# Substitutions in an antibody Fv modelled against an Actinomycetes ribosome-associated protein

Target, a ribosome-associated protein from Actinomycetes (possibly a single domain of it): MRTVDLRPGEDSIRLGQLLKLVDAVPTGAQVKDVLVSGAVTVNGEPEERRGRQLRSGDVVSVEGHEDVRVR

Starting Fv, with VH and VL each numbered sequentially: VH: EVQLQQSGTVLARPGASVKMSCEASGYDFTYSVMHWLKKRPGQGLEWIGTIIVSVDVTSYNQRFKGKAKLTAVTSTSTAYMELSSLTNEDSAVYYCTREPDDEDDEEEEAYWGQGTTLTVSS VL: DIQMTQTTSSLSASLGDRVTISCRASQDIGNDVTWYQQKPDGTVKLLIYYADNLHSGVPSRFSGSGSGTDYSLTISNLEQEDVANYFCQQDTKFRLTFGGGTKLEIK

Co-folded model of the target and the binder:
Amino acid sequence: MRTVDLRPGEDSIRLGQLLKLVDAVPTGAQVKDVLVSGAVTVNGEPEERRGRQLRSGDVVSVEGHEDVRVR
Amino acid sequence: EVQLQQSGTVLARPGASVKMSCEASGYDFTYSVMHWLKKRPGQGLEWIGTIIVSVDVTSYNQRFKGKAKLTAVTSTSTAYMELSSLTNEDSAVYYCTREPDDEDDEEEEAYWGQGTTLTVSS
Amino acid sequence: DIQMTQTTSSLSASLGDRVTISCRASQDIGNDVTWYQQKPDGTVKLLIYYADNLHSGVPSRFSGSGSGTDYSLTISNLEQEDVANYFCQQDTKFRLTFGGGTKLEIK
């Protein structure tokens, strides 16, 4: 399980930014396609919104990629 | 209204360091992705680096590693770039820019700061 | 790094013309192309993002197209206010590169 640490005092990162950061998608333009394909879950639930806020403890799963925990 | 207000013109000597600022207003800076660019006369724009504010992650152009350091202070909504070991080649206009957000597509949004001119001379 | 090439550095056209400015990437960039307009006074405006999405408030005579490595900005029905430098940008994995720009003049 890979981890992404929020800046101390910050409460979230947007899903689209996280996917690009962890190299699950190379560009912002591809984020929407990946999300609508059903390849992404947050805490086991499908998520299609690139603006979904991810908080400490959230787990993101992407098909073909290592799971990511926000802390 | 979104604004990126950059710090004023800097005159510096070779070997010195300078820290310039980019103060953001009108949007939530904590979710910002900020880029820094260099523009010299007669040359194209060069990307220096990027900071993802929410996670404090930076990415640098290899040509600027060791030259530039990017930081951000969320309490003042301000991004910073420090340039060290200045030479005449560092004389340029430097811009901060923010990544467009397709959920925040408002008319007249400012995506670029006005630029900071750095002149390095002996 | 990904190179962005605009082979036309300047363009001269007449009012009412249709012009196309090309931008080529050294590899597939997944449509993550942004087009900017830099006016003579130095101000920079976002025109097109993600290759073909018109930014809010930008006149509909501007359009973007392309995929893979080849991208274009088209300006229809040229107006005097379109005198500017136009440049493309790509962003792959938060690493940016820019085209060299195309200066548009009205003759």
């Amino acid at each position: 399980m890979r981890t992404v640490d929020l800046r101390p005092g910050e409460d979230s990162i947007r899903l689209g930014q996280l996917l690009k950061l962890v190299d699950a998608v190379p560009t912002g333009a591809q984020v929407k396609d990946v999300l609508v394909s059903g390849a992404v879950t947050v805490n086991g639930e499908p998520e299609e919104r690139r603006g979904r806020q991810l908080r400490s403890g959230d787990v993101v799963s992407v098909e073909g990629h290592e799971d990511v925990r926000v802390r | 209204e979104v604004q990126l207000q950059q710090s004023g013109t800097v005159l510096a000597r070779p070997g010195a360091s300078v820290k310039m600022s980019c103060e953001a207003s009108g949007y939530d800076f904590t979710y910002s992705v900020m880029h820094w660019l260099k523009k010299r006369p007669g040359q194209g724009l060069e990307w220096i680096g990027t900071i993802i504010v929410s996670v404090d992650v930076t990415s640098y152009n290899q040509r600027f590693k060791g030259k530039a350091k990017l930081t951000a202070v969320t309490s003042t909504s301000t991004a910073y770039m420090e340039l060290s070991s200045l030479t005449n080649e560092d004389s340029a206009v430097y811009y901060c820019t923010r990544e467009p957000d397709d959920e925040d597509d408002e008319e007249e949004e400012a995506y670029w700061g006005q630029g900071t001119t750095l002149t390095v001379s002996s | 790094d990904i190179q962005m090439t605009q082979t036309t550095s300047s363009l001269s056209a007449s009012l009412g013309d249709r012009v196309t400015i090309s931008c080529r990437a050294s590899q597939d960039i997944g449509n993550d192309v942004t087009w900017y307009q830099q006016k003579p006074d130095g101000t920079v405006k976002l025109l097109i993002y993600y290759a073909d999405n018109l930014h809010s408030g930008v006149p509909s005579r501007f359009s973007g197209s392309g995929s893979g490595t080849d991208y274009s900005l088209t300006i229809s029905n040229l107006e005097q206010e379109d005198v500017a430098n136009y440049f493309c940008q790509q962003d792959t994995k938060f690493r940016l590169t820019f085209g060299g720009g195309t200066k548009l003049e009205i003759k």

All structures and outcomes are computed predictions, not measurements, and real binding may differ.

1. VH S54A + VL K93G ranks lower than the starting design, which remains the parent sequence. In the parent, S54 in CDR-H2 makes a backbone-to-backbone hydrogen bond with target R7. K93 in CDR-L3 packs against target D23 and P26, forming a salt bridge with D23 and a backbone hydrogen bond with P26. The variant cannot be placed reliably on the target. Glycine gives up the lysine's charge and packing, a plausible cost, although the substitutions are not separated.

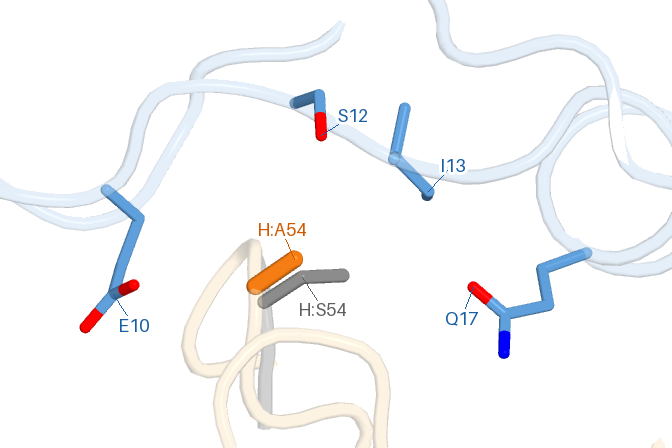
VH S54A with target E10, S12, I13 and Q17; in the close-ups, the old side chain is gray, the new one orange and the target's residues blue. Dashes in these pictures mark polar contacts in a single prediction; the text follows the consensus of the predictions, so the two can differ.

2. For VH D101E, the predicted effect is negative. D101 in CDR-H3 forms a salt bridge with target R14. Glutamate keeps the charge and adds one methylene group, yet the modelled complex becomes uncertain, leaving no dependable contacts to explain the decline.

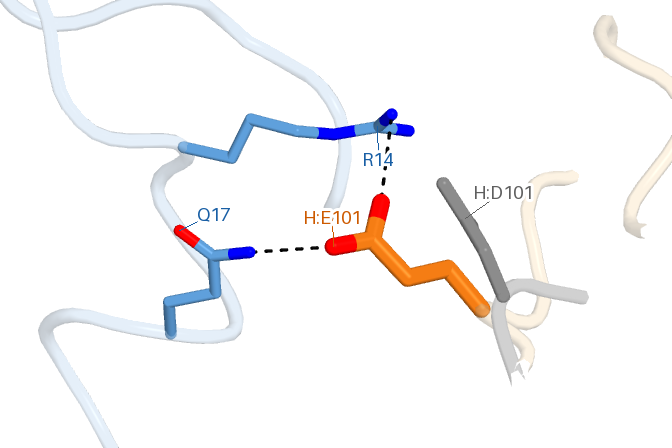
VH D101E with target R14 and Q17.

3. VL I29L + D32A ranks below the parent sequence. Within CDR-L1, I29 only grazes target T27, whereas D32 packs against target T27 and A29 and hydrogen-bonds to the backbone of G28. No trustworthy binding mode emerges for the variant. Alanine cannot accept that hydrogen bond, which may matter, but leucine could also alter the shape of the loop.

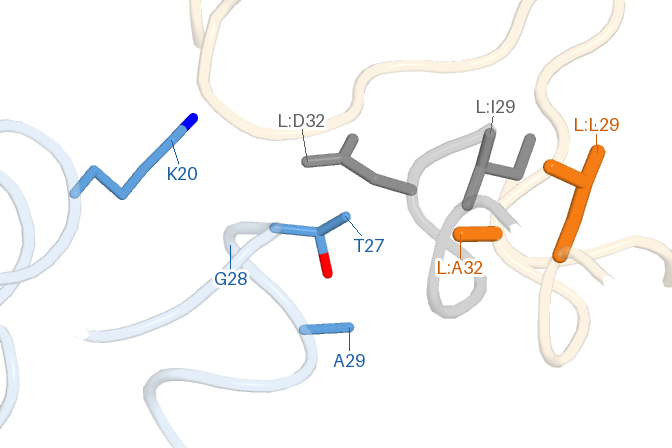
VL I29L + D32A with target K20, T27, G28 and A29.

4. With VH S54A + VL G30F, the predicted effect is strongly positive, and this design becomes the parent sequence. A54 keeps the backbone bond to target R7 and adds packing against target I13, which suits a nonpolar side chain. G30 in CDR-L1 only skims target T27, A29 and Q30; F30 packs against target P26, T27 and Q30, with backbone hydrogen bonds to the last two. Elsewhere, VH T30 gains a hydrogen bond to target E10 and VH Y31 packs on target Q53, while VH V57 loses target L21 and VL K93 loses target P26. The added packing probably outweighs these losses, though each substitution's share is unknown.

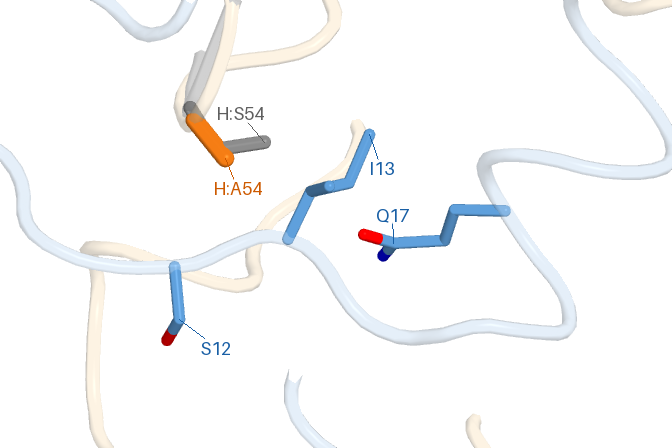
VH S54A with target S12, I13 and Q17.

5. VH I51F + VL Y50G ranks far lower than the parent sequence. I51 in CDR-H2 has only marginal contact with target R7. Y50 in CDR-L2 lies against target G28, A29 and R50 and hydrogen-bonds to the arginine. The variant's position on the target is unresolved. Removing the tyrosine's ring and hydroxyl is a likely cost, and the bulkier F51 may add another.

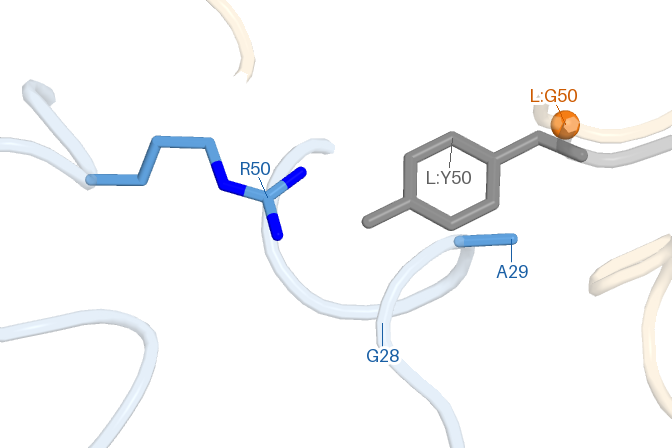
VL Y50G with target G28, A29 and R50.

6. VH D101E, now in the parent sequence carrying VH A54 and VL F30, has a negative predicted effect. This time the contacts can be read, and E101 forms a salt bridge with target R14 just as D101 does. They do not explain the lower rank.

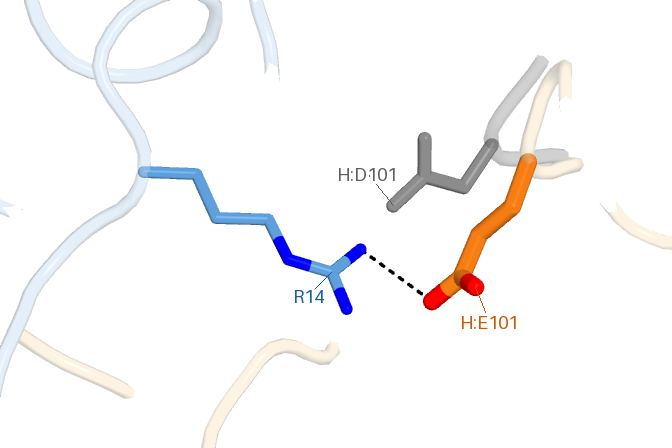
VH D101E with target R14.

7. The predicted effect of VH I52F + VL I29Y is strongly negative. In the parent sequence, I52 in CDR-H2 brushes target L21 and I29 brushes target T27. The variant yields no dependable model of the complex. Since neither isoleucine contributes much direct contact, the aromatic replacements may be crowding the interface or distorting their own loops.

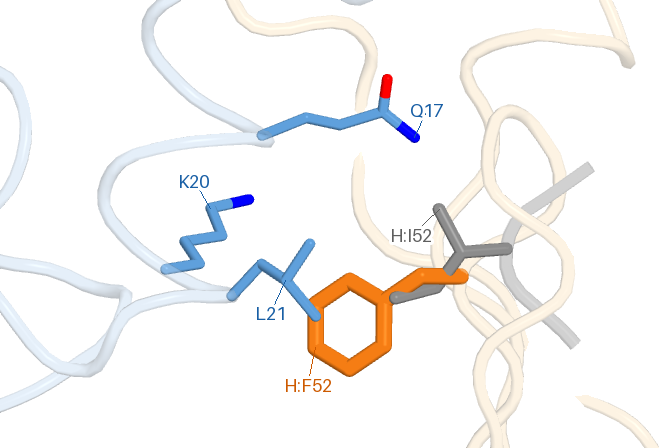
VH I52F with target Q17, K20 and L21.

8. VH D102E + VL F30G falls far below the parent sequence. E102 in CDR-H3 retains the aspartate's packing and salt bridge with target R50, and VH V33 gains packing against target Q17. G30, however, gives up the phenylalanine's packing on target P26, T27 and Q30, along with the backbone hydrogen bonds. Together with design 4, this suggests that F30 is valuable, although a cost from E102 cannot be excluded.

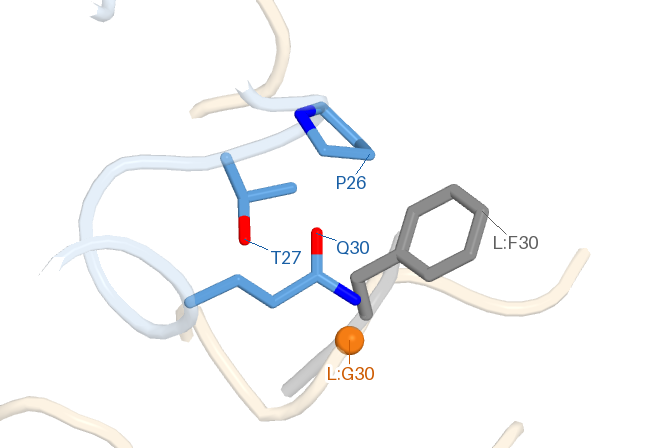
VL F30G with target P26, T27 and Q30.

9. For VH D56E + D104W, the predicted effect is large and negative. In the parent sequence, D56 in CDR-H2 packs against target R7 and forms a salt bridge with it, while D104 in CDR-H3 pairs with target R14. How the variant sits on the target is uncertain. Tryptophan removes a complementary charge and adds considerable bulk, and glutamate changes the reach toward R7; either could be responsible.

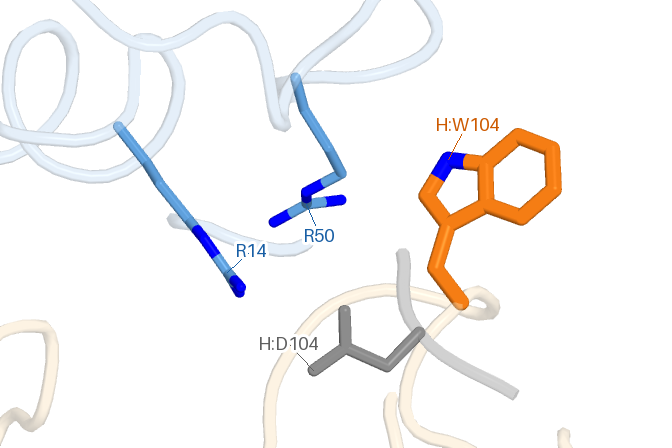
VH D104W, laid onto the parent's pose, with target R14 and R50.

10. VH A54M + D102E ranks much lower. The parent's A54 lies against target I13, with its backbone bonded to target R7, and D102 forms a salt bridge with target R50. The prediction does not settle on a reliable arrangement for the variant. Methionine may be too long for a site that accommodates serine and alanine, but E102 also appears in the low-ranking design 8, so the cause remains open.

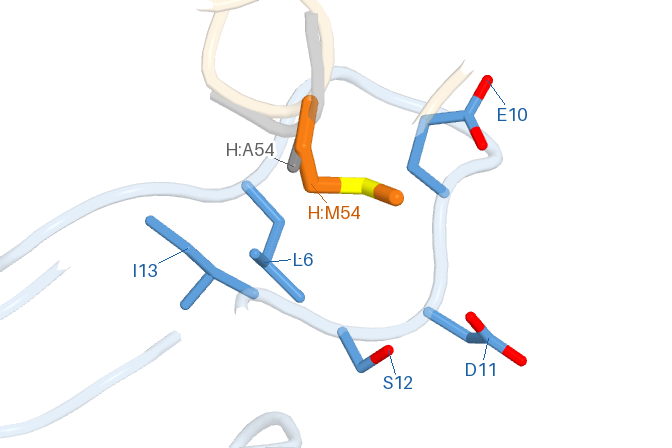
VH A54M with target L6, E10, D11, S12 and I13.

11. VL K93N has a strongly negative predicted effect. K93 packs against target D23 and forms a salt bridge with it, while the asparagine variant has no well-defined placement. This single substitution shows that the position matters, presumably because a short, neutral amide cannot reproduce the lysine's reach and charge beside an acidic residue.

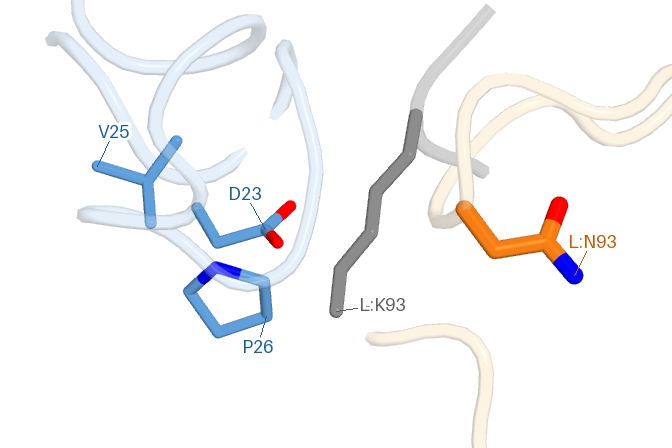
VL K93N, laid onto the parent's pose, with target D23, V25 and P26.

12. VH D102P ranks higher and is carried forward in the new parent sequence. D102 both packs against target R50 and forms a salt bridge with it; P102 keeps only the packing, so that salt bridge appears dispensable. The contacts alone do not account for the gain. Proline may hold CDR-H3 in a suitable conformation, or ease repulsion within this very acidic loop.

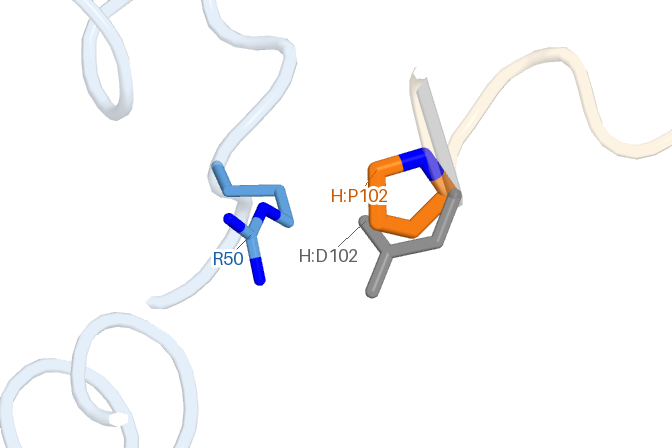
VH D102P with target R50.

13. In the parent sequence containing VH P102, VL K93N ranks far lower. The lysine still packs and pairs with target D23, and the variant again cannot be positioned with any certainty. The change in CDR-H3 evidently does not relieve the preference for lysine in CDR-L3.

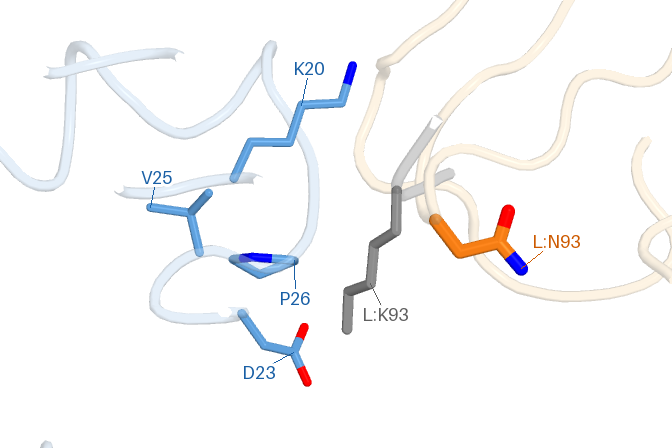
VL K93N, laid onto the parent's pose, with target K20, D23, V25 and P26.

14. The predicted effect of VH T30S + D101E is positive, and both substitutions enter the parent sequence. S30 in CDR-H1 keeps the hydrogen bond to target E10 but loses the threonine's packing against it. E101 packs against target R14 in place of the aspartate's salt bridge. These changes offer no clear reason for the improvement. Because D101E alone ranks lower in designs 2 and 6, the gain may come from S30, or E101 may fit better beside the newly introduced P102.

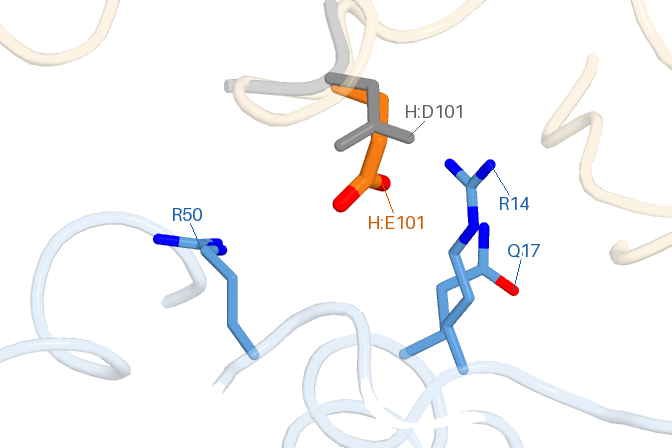
VH D101E with target R14, Q17 and R50.

15. VL K93N, made in the parent sequence with VH S30 and E101, ranks far lower. Here K93 packs against target D23 without a salt bridge. N93 packs against target K20 and hydrogen-bonds to target D23 and the backbone of V25. Meanwhile, VH Y31 and framework residue VH T74 lose packing on target Q53 and E10, respectively, and VH E103 loses its hydrogen bond to the backbone of target G51. The new local bonds may come at the expense of the overall fit, and a salt bridge alone cannot explain the preference for lysine.

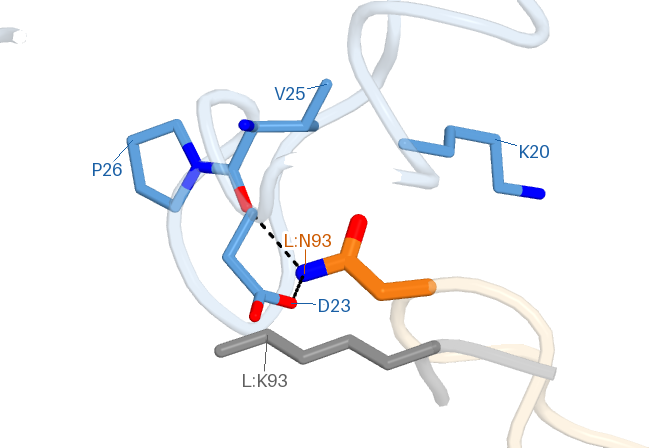
VL K93N with target K20, D23, V25 and P26.

16. With VH V33L + VL Y50E, the predicted effect is strongly negative. L33 packs against target Q17, which valine only grazes. E50 forms a salt bridge with target R50 and still contacts target A29, but lacks the tyrosine's packing on target G28 and R50. VH T74 and VL K93 gain packing on target R7 and P26, respectively. However, VL F30 loses target P26, VH E103 its bond to target G51, and VH D104 its salt bridge with target R14. As in design 5, the aromatic ring seems hard to replace, although L33 may share responsibility.

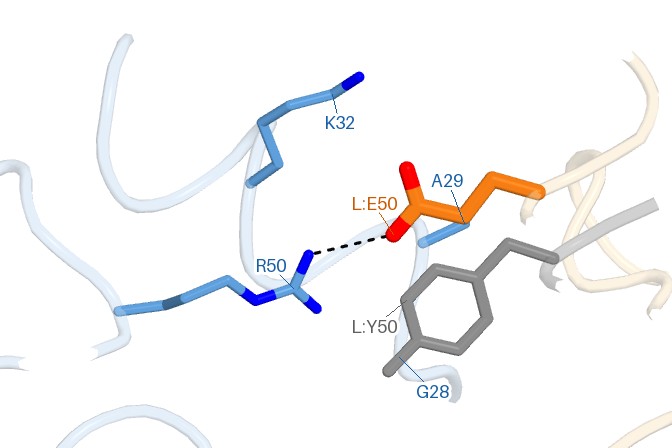
VL Y50E with target G28, A29, K32 and R50.

17. VL D91L ranks well below the parent sequence, a large drop. D91 in CDR-L3 forms a salt bridge with K20 on a target helix, whereas L91 makes only slight contact with target T27. Hydrogen bonds from VL D32 to the backbone of target A29 and from VH E103 to that of target G51 also disappear. Leucine probably leaves the lysine's charge less well compensated while offering little packing in return.

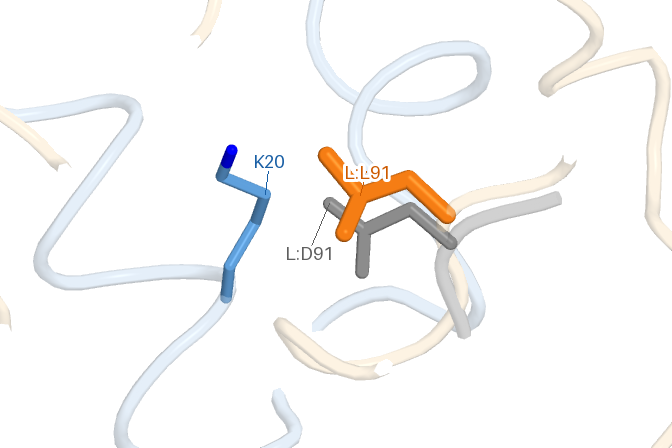
VL D91L with target K20.

The best design overall is design 14, which carries VH T30S + S54A + D101E + D102P and VL G30F. It ranks far higher than the starting design, and its interface is predicted with confidence.

Final sequence: VH: EVQLQQSGTVLARPGASVKMSCEASGYDFSYSVMHWLKKRPGQGLEWIGTIIVAVDVTSYNQRFKGKAKLTAVTSTSTAYMELSSLTNEDSAVYYCTREPEPEDDEEEEAYWGQGTTLTVSS VL: DIQMTQTTSSLSASLGDRVTISCRASQDIFNDVTWYQQKPDGTVKLLIYYADNLHSGVPSRFSGSGSGTDYSLTISNLEQEDVANYFCQQDTKFRLTFGGGTKLEIK

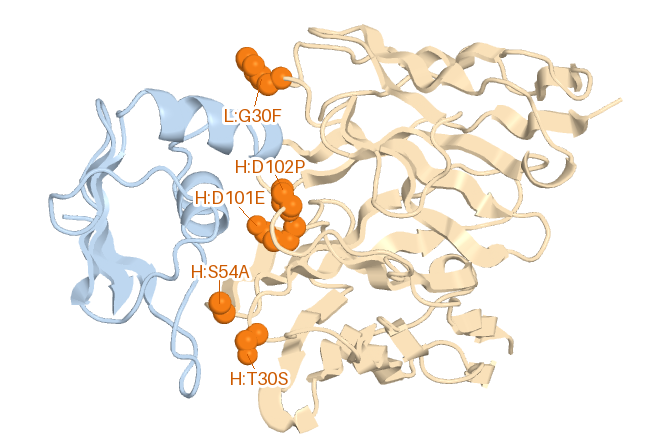
The whole final complex, with the target in pale blue, the binder in pale orange and the side chains that differ from the start as orange spheres.

The predictions favor a binder that meets this target's charged residues with opposite charges and covers the neighbouring surface with close packing. The clearest side-chain preferences are aspartate at VL 91, facing target K20, and lysine at VL 93, beside target D23. Acidic VH D56, E99 and D104 pair with target R7, K20 and R14, respectively. Aromatic side chains appear favored at VL 30, over target P26, T27 and Q30, and at VL 50, over target G28, A29 and R50, with VL D32 bonding to the nearby target backbone. That evidence comes from paired substitutions.

In VH, the favored design has a small residue at 54 against target I13, a hydroxyl at 30 for target E10, and proline at 102 against target R50; glutamate at 101 ranks higher only in the company of S30 and P102. VH Y31, against target S12, R14 and Q53, VH V55, against target V4, L6 and I13, and VL F94, against target K20 and L21, also carry the interface, but their replacement is untested.

The predictions argue against leucine at VL 91 and asparagine at VL 93. Less directly, they disfavor removing the VL aromatics or adding bulk at VH 51, 52, 54 and 104 and VL 29. An extra salt bridge or hydrogen bond is not enough to raise the rank, particularly when contacts elsewhere are lost.